Student: The target is a nucleotidyltransferase domain-containing protein from a Deltaproteobacteria bacterium.

Target sequence: MRKVNHKISMDSRIKKILRSLRKYNPEKVILFGSHAKRSYDKYSDIDLIIIKKTRKRFLNRIKEVLEIIKPDYPIDILVYTPEEFQRMISKRNPFIEFVIKEGKLIYEKSRIRIKTLV

Starting minibinder: MDKEFKARIIRKLLAQVFGFFPDMDDEEIISAFDKFDDEDEFIELVEENGFDVSKKDKEEIAKLAKNIKEILNQ

Here is the predicted structure of the unmutated complex.
Amino acid sequence: MRKVNHKISMDSRIKKILRSLRKYNPEKVILFGSHAKRSYDKYSDIDLIIIKKTRKRFLNRIKEVLEIIKPDYPIDILVYTPEEFQRMISKRNPFIEFVIKEGKLIYEKSRIRIKTLV
Amino acid sequence: MDKEFKARIIRKLLAQVFGFFPDMDDEEIISAFDKFDDEDEFIELVEENGFDVSKKDKEEIAKLAKNIKEILNQ
């Protein structure tokens, strides 16, 4: 009985990450950077852009997420507030435009949850 | 936080601000930014490493310098 091939291991990591982030309650999670085949084959990194309502400082956001995920593999994390993300979009920041174009939205919070009493 | 995580976070911060990932390995990144006291020194370091700050918001550069310094002090 055995084992996990490379493809299954990557999907499994993404599923675990999303499970661990449920209580963190982000607005969006975007998978970025791991689509490059050469980088992926040699140094498999998971690159996440997380959109989260928070007043924490930049580094403390990253530390918090690392404590939640507790990865034993290379992972890179950036956390933006919705306002920061929108501001970078409106300024046409080349990095964020590339993230939107090439990234994969792997989680988005539902917007409808309280108004269904009728 | 180990040196590899610090370098990767710094690499991402630079990409966020300047729009591309630096062509630097982990050791080069740590060495390049380990020693600066103020924003002017930081600006010199980023420009020496191929980044153009002339079109960047001064507050954005100050925030970048502060964040990198905090990471390296971990």

Tutor: Every structure and change in binding here is predicted by computation, not measured.

Student: The first step changes alanine 7 to glycine in the binder's first helix. What happens?

Tutor: Ala7 has no contacts to judge, since the starting design cannot be placed reliably on the target. The variant is predicted to bind better and becomes the incumbent. Gly7 makes no consistent contact, so the interface does not explain the gain.

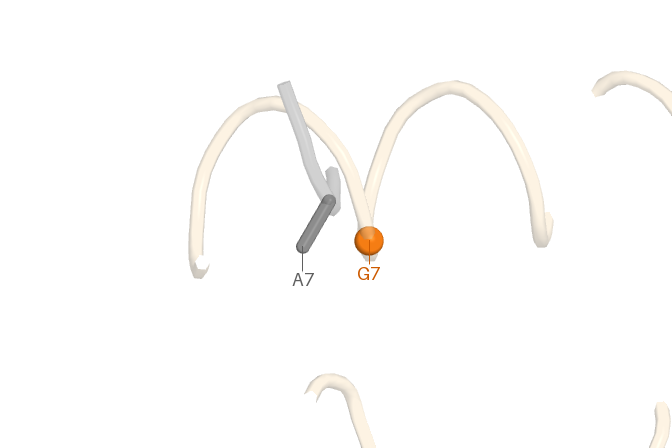
Alanine 7 to glycine, with no target residue near enough to draw; close-ups show old side chains gray, new ones orange and target residues blue. Dashes in these pictures mark polar contacts in a single prediction; the description keeps to bonds found in a majority of the models.

Student: What about lysine 12 to tyrosine in that helix, with phenylalanine 42 to leucine in the third?

Tutor: Lys12 forms salt bridges with the target's Asp41, Asp47 and Asp76 and rests against its Leu78; Phe42 has no regular contact. The pair is predicted to bind worse. No dependable pose emerges, and either edit could be responsible.

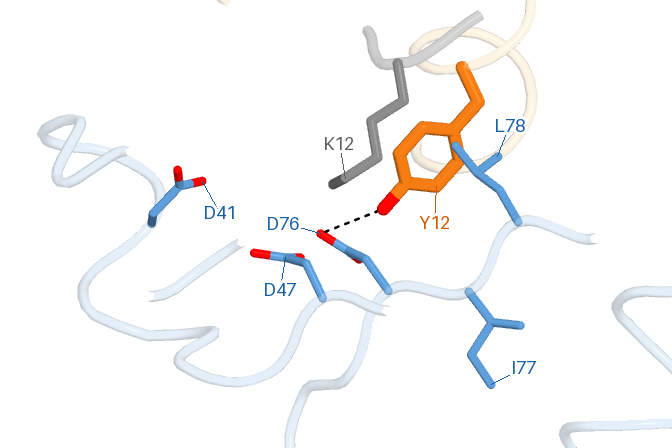
Lysine 12 to tyrosine, with target Asp41, Asp47, Asp76 and Leu78.

Student: And lysine 12 to tyrosine alone, giving up those salt bridges?

Tutor: Predicted binding is about the same, so the incumbent stays. Tyr12 packs against target Phe32, Asp76, Leu78 and Phe95 and hydrogen-bonds to Asp47 and Asp76, perhaps repaying the lost charge pairing. That suggests the previous setback involved Leu42.

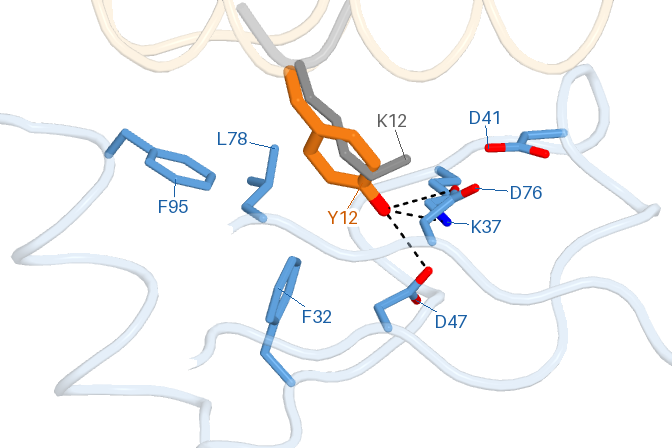
Lysine 12 to tyrosine, with target Phe32, Asp47, Asp76, Leu78 and Phe95.

Student: Next come isoleucine 9 to leucine in the first helix and asparagine 67 to aspartate in the fourth.

Tutor: Both old residues lie against the target's Phe58. This version is predicted to bind better, and both edits carry forward. Both new residues keep that contact, and Leu9 also reaches target Ile62. Leucine's different branching may suit this hydrophobic helix surface, though the credit cannot be divided.

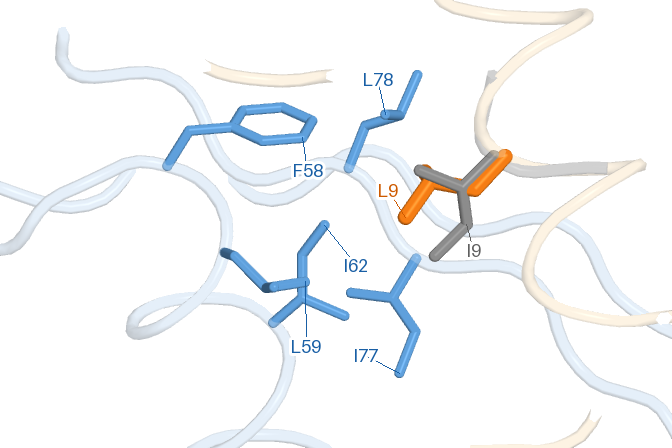
Isoleucine 9 to leucine, with target Phe58, Leu59 and Ile62.

Student: How does lysine 12 to tyrosine fare on this incumbent?

Tutor: Here Lys12 pairs with target Asp47 and Asp76 and touches Leu78. The variant is predicted to bind far better and takes over. Tyr12 packs against target Phe32, Asp76, Leu78 and Phe95. The binder shifts, and backbone hydrogen bonds appear from its Ala15 to target Asn93 and its Gly19 to target Phe95. The edits at 9 and 67 may let the ring settle more favorably, so an edit's value can depend on its background.

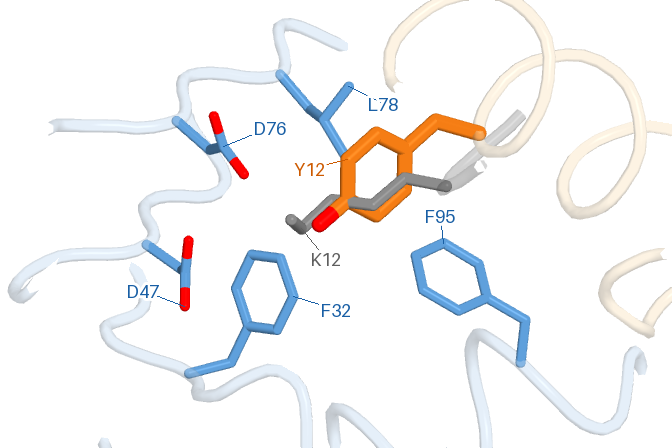
Lysine 12 to tyrosine, with target Phe32, Asp47, Asp76, Leu78 and Phe95.

Student: What of aspartate 57 to glutamate, in a binder loop?

Tutor: Asp57 has no lasting contact with the target. Predicted binding is far worse, and no reliable pose remains. Contacts offer no explanation; possibly the shorter side chain helps shape the loop.

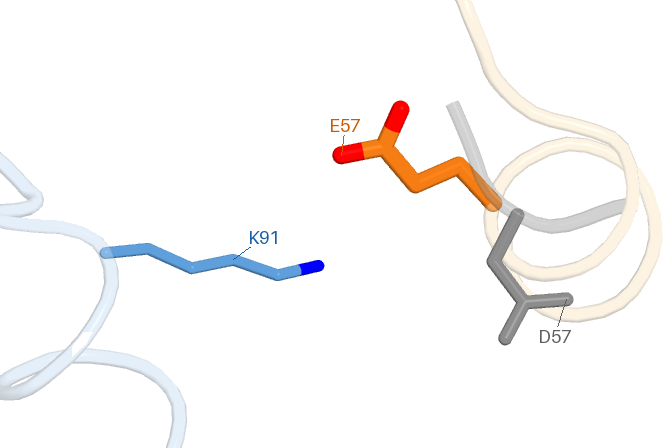
Aspartate 57 to glutamate, laid onto the earlier pose, with target Lys91.

Student: Suppose we change phenylalanine 21 to leucine and glutamate 60 to leucine.

Tutor: Phe21, in a loop, leans on target Phe95, while Glu60, in the fourth helix, forms a salt bridge with target Lys91. The result is predicted to bind far worse. Neither leucine holds a contact, and the backbone bond from binder Gly19 disappears. Losing the aromatic packing, the charge pair or both could be the cause.

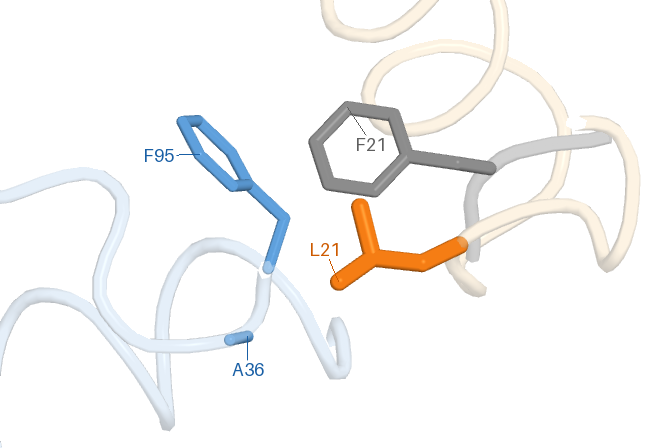
Phenylalanine 21 to leucine, with target Ala36 and Phe95.

Student: And tyrosine 12 to asparagine?

Tutor: Tyr12 sits against target Phe32, Asp76, Leu78 and Phe95. With asparagine, the design is predicted to bind far worse. Only the Leu78 contact survives at this position, the pose moves, and binder Gly19 loses its backbone bond. A small polar side chain probably cannot span the surface the ring covers.

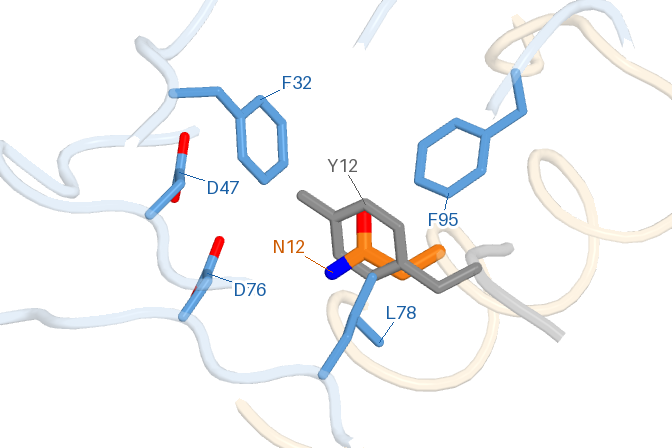
Tyrosine 12 to asparagine, with target Phe32, Asp47, Asp76, Leu78 and Phe95.

Student: What does glutamate 70 to aspartate do in the fourth helix?

Tutor: Glu70 packs against Arg57, in a target loop, and forms a salt bridge with it. The edit is predicted to bind better and joins the incumbent. Asp70 keeps the bridge, binder Lys66 gains a backbone hydrogen bond with Arg57, and binder Asp57 and Glu60 pair with target Arg87. The shorter acid may seat the helix better against these arginines.

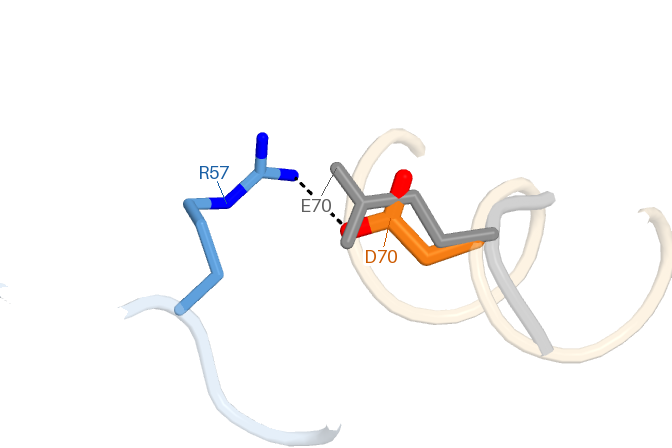
Glutamate 70 to aspartate, with target Arg57.

Student: Now take glutamine 16 to serine in the first helix, with aspartate 34 to lysine in a loop.

Tutor: Gln16 packs against target Tyr80 and Met88 and shares a backbone hydrogen bond with Asn93; Asp34 has no steady partner. Together they are predicted to bind far worse. Ser16 keeps Tyr80 and Asn93 but misses Met88, and Lys34 finds no partner. The binder shifts and loses its bridges to target Arg87. Either edit might contribute, and added positive charge could be unwelcome on this lysine- and arginine-rich target.

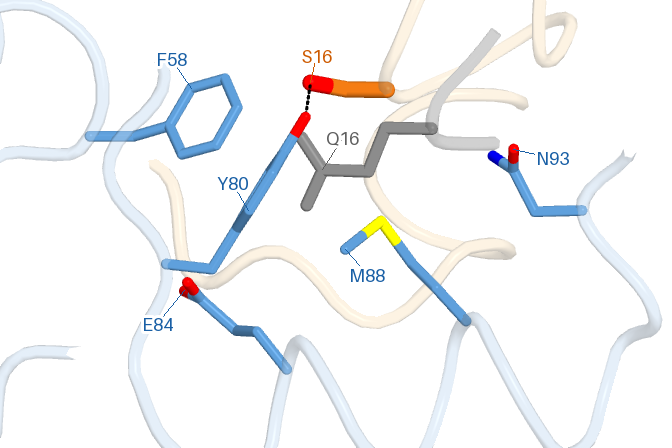
Glutamine 16 to serine, with target Tyr80, Met88 and Asn93.

Student: How about methionine 1 to phenylalanine, with aspartate 67 to glutamate?

Tutor: Met1, at the binder's tip, touches target Leu59. Asp67 pairs with target Arg57 and rests on Phe58. The prediction is far worse binding. Phe1 spreads across target Leu59, Ile62, Lys63 and Leu66, but Glu67 loses its partners. The pose shifts, parting binder Leu13 from Phe58 and Ala15 from Asn93. Whichever edit is responsible, extra local packing apparently cannot offset the disturbance.

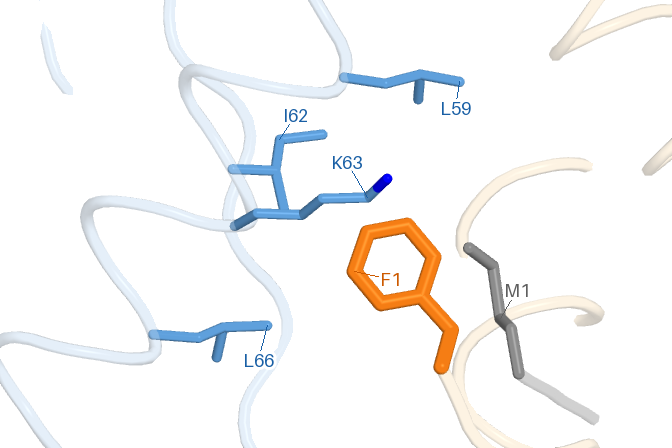
Methionine 1 to phenylalanine, with target Leu59, Ile62, Lys63 and Leu66.

Student: And glutamate 59 to serine, in the fourth helix?

Tutor: Glu59 makes no persistent contact. Predicted binding is essentially unchanged, and the incumbent stands. Ser59 makes none either, so this position probably contributes little to the interface.

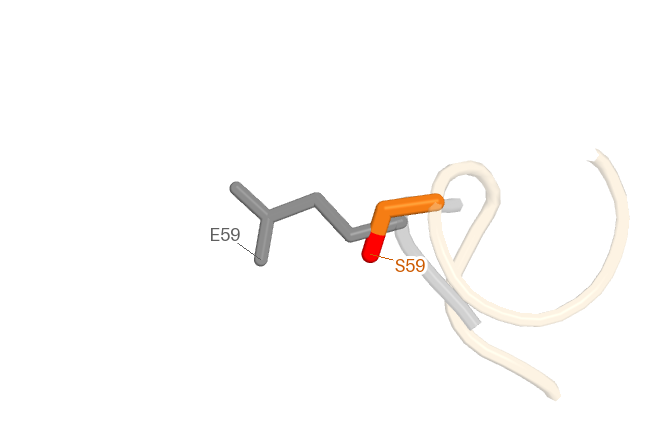
Glutamate 59 to serine, with no target residue near enough to draw.

Student: What about valine 17 to asparagine, in the first helix?

Tutor: Val17 only grazes target Asn93. This one is predicted to bind worse. Asn17 grazes it too, but the bridges from binder Asp57 to target Arg87 and binder Asp67 to target Arg57 vanish, while binder Glu60 gains one to Lys91. The effect looks indirect, perhaps because valine supports the binder's own packing.

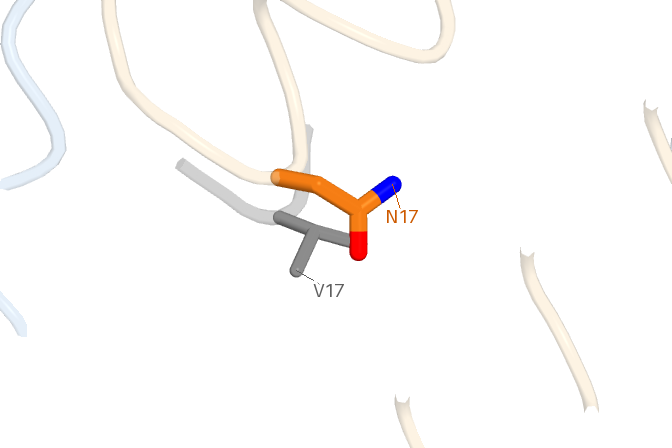
Valine 17 to asparagine, with no target residue near enough to draw.

Student: Does isoleucine 71 to valine matter, in the fourth helix?

Tutor: Ile71 packs against target Phe58. The variant is predicted to bind about as well and is not kept. Val71 merely brushes target Leu59, suggesting this part of the Phe58 packing is dispensable.

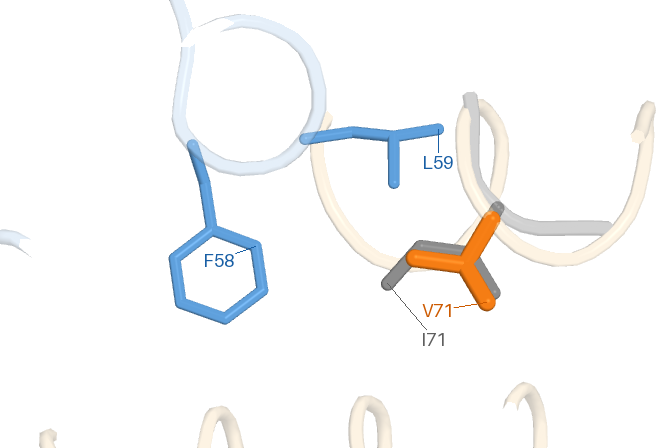
Isoleucine 71 to valine, with target Phe58 and Leu59.

Student: And phenylalanine 51 to tyrosine, in a binder loop?

Tutor: Phe51 has no regular target contact. The prediction hardly moves, so the incumbent remains. Tyr51 also stays clear. The bridges to target Arg87 drop out, which suggests they are not essential.

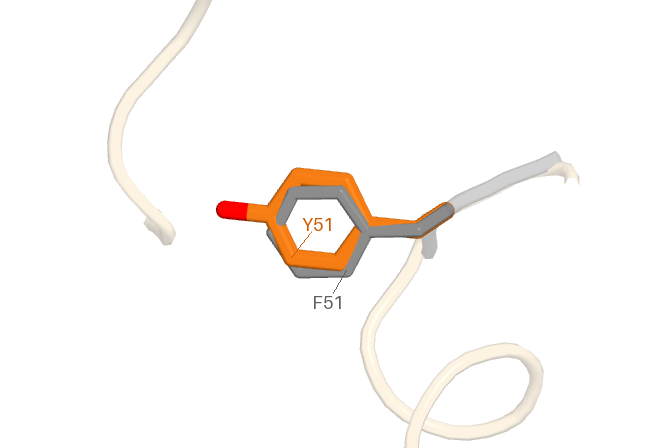
Phenylalanine 51 to tyrosine, with no target residue near enough to draw.

Student: What if glutamine 16 to serine comes with glutamine 74 to alanine?

Tutor: Gln16 contacts target Tyr80, Met88 and Asn93. Gln74, ending the binder, touches target Leu59 and hydrogen-bonds to Lys63. Predicted binding stays about level, and neither edit is kept. Ser16 retains Tyr80 and Asn93, Ala74 scarcely reaches its neighbors, and binder Arg11 gains target Tyr40. Serine seems tolerable, pointing toward Lys34, alone or in combination, in the earlier loss.

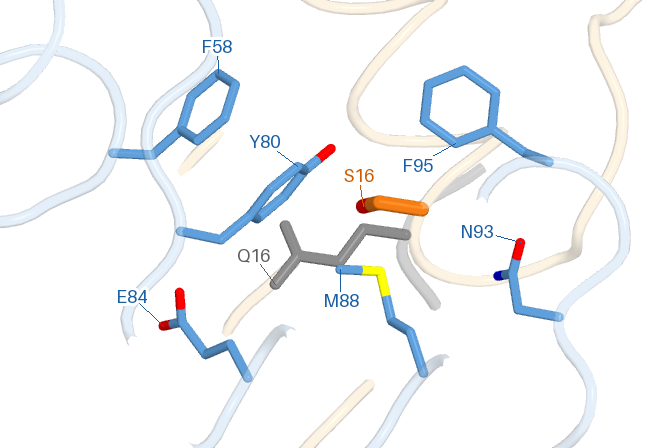
Glutamine 16 to serine, with target Tyr80, Met88, Asn93 and Phe95.

Student: How does tyrosine 12 to tryptophan do?

Tutor: In this incumbent, Tyr12 packs against target Leu78 and Phe95. Tryptophan is predicted to bind far worse, leaving no trustworthy pose. Its double ring may be too bulky for a site where tyrosine fits and asparagine falls short.

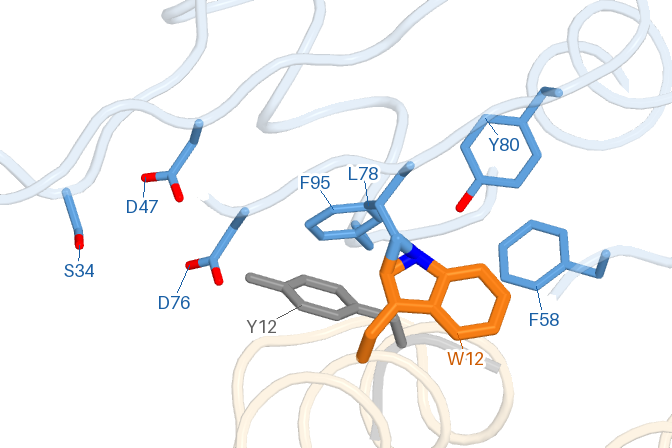
Tyrosine 12 to tryptophan, with target Phe32, Asp76, Leu78 and Phe95.

Student: And glutamine 16 to tryptophan?

Tutor: Gln16 lies against target Tyr80 and Met88, with its backbone bond to Asn93. Binding is predicted to be far worse, and the binder cannot be placed with confidence. A space that accepts glutamine or serine probably lacks room for this rigid ring.

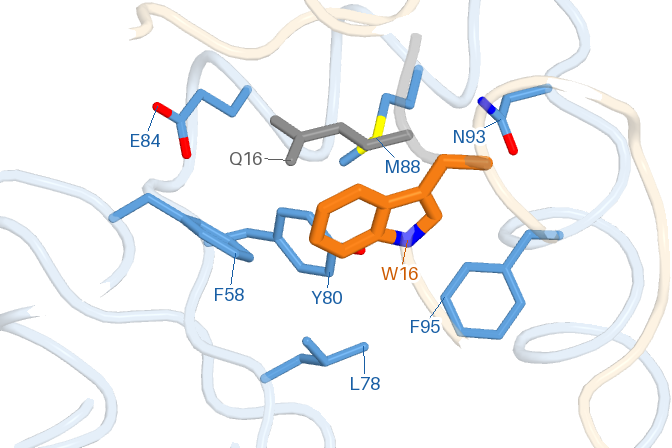
Glutamine 16 to tryptophan, with target Tyr80, Met88 and Asn93.

Student: What about glutamine 16 to tyrosine, with aspartate 70 to glutamine?

Tutor: Gln16 has those same partners, and Asp70 pairs with target Arg57. The combination is predicted to bind far worse, with no convincing pose. Crowding at 16 would fit the tryptophan result, but removing the charge at 70 could also matter.

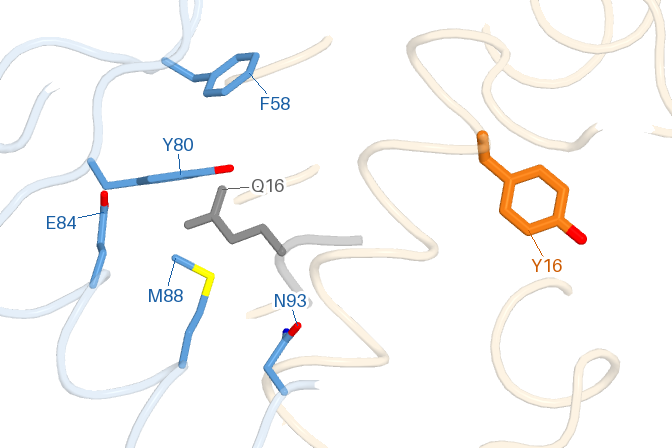
Glutamine 16 to tyrosine, laid onto the earlier pose, with target Tyr80, Met88 and Asn93.

Student: Which design comes out best overall?

Tutor: The incumbent carrying alanine 7 to glycine, isoleucine 9 to leucine, lysine 12 to tyrosine, asparagine 67 to aspartate and glutamate 70 to aspartate. It is predicted to bind far better than the start, with a confidently modelled interface.

Its sequence: MDKEFKGRLIRYLLAQVFGFFPDMDDEEIISAFDKFDDEDEFIELVEENGFDVSKKDKEEIAKLAKDIKDILNQ

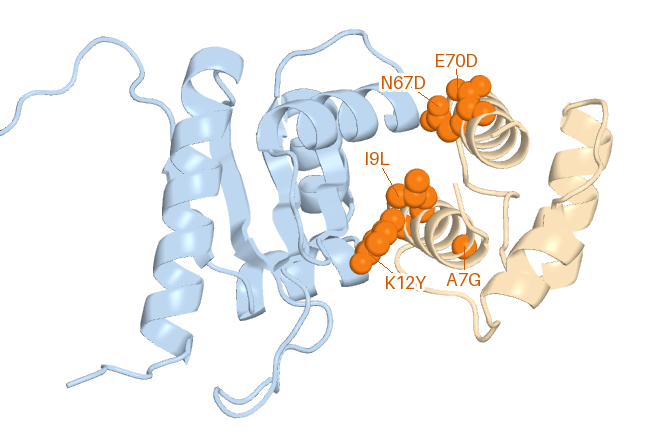
The final complex, target pale blue and binder pale orange, with side chains that differ from the start as orange spheres.

Student: So what does this target want from a binder?

Tutor: The predictions favor a first helix that covers hydrophobic surface: binder Leu9 and Leu13 against target Phe58, and Tyr12 against target Leu78 and Phe95. Position 12 does best with tyrosine once Leu9 and Asp67 are present. Position 16 suits glutamine, and apparently serine, beside target Tyr80. Nearby, binder Ala15, Gln16 and Gly19 make backbone hydrogen bonds with target Asn93 or Phe95, and binder Phe21 adds aromatic packing on Phe95.

Along the fourth helix, the predictions favor short acids at 67 and 70 facing target Arg57, while the bridges to target Arg87 look more optional.

They disfavor asparagine or tryptophan at 12, large rings at 16, and probably lysine at 34. Even positions with little direct contact need care: in these predictions, the binder does better keeping valine at 17 and aspartate at 57.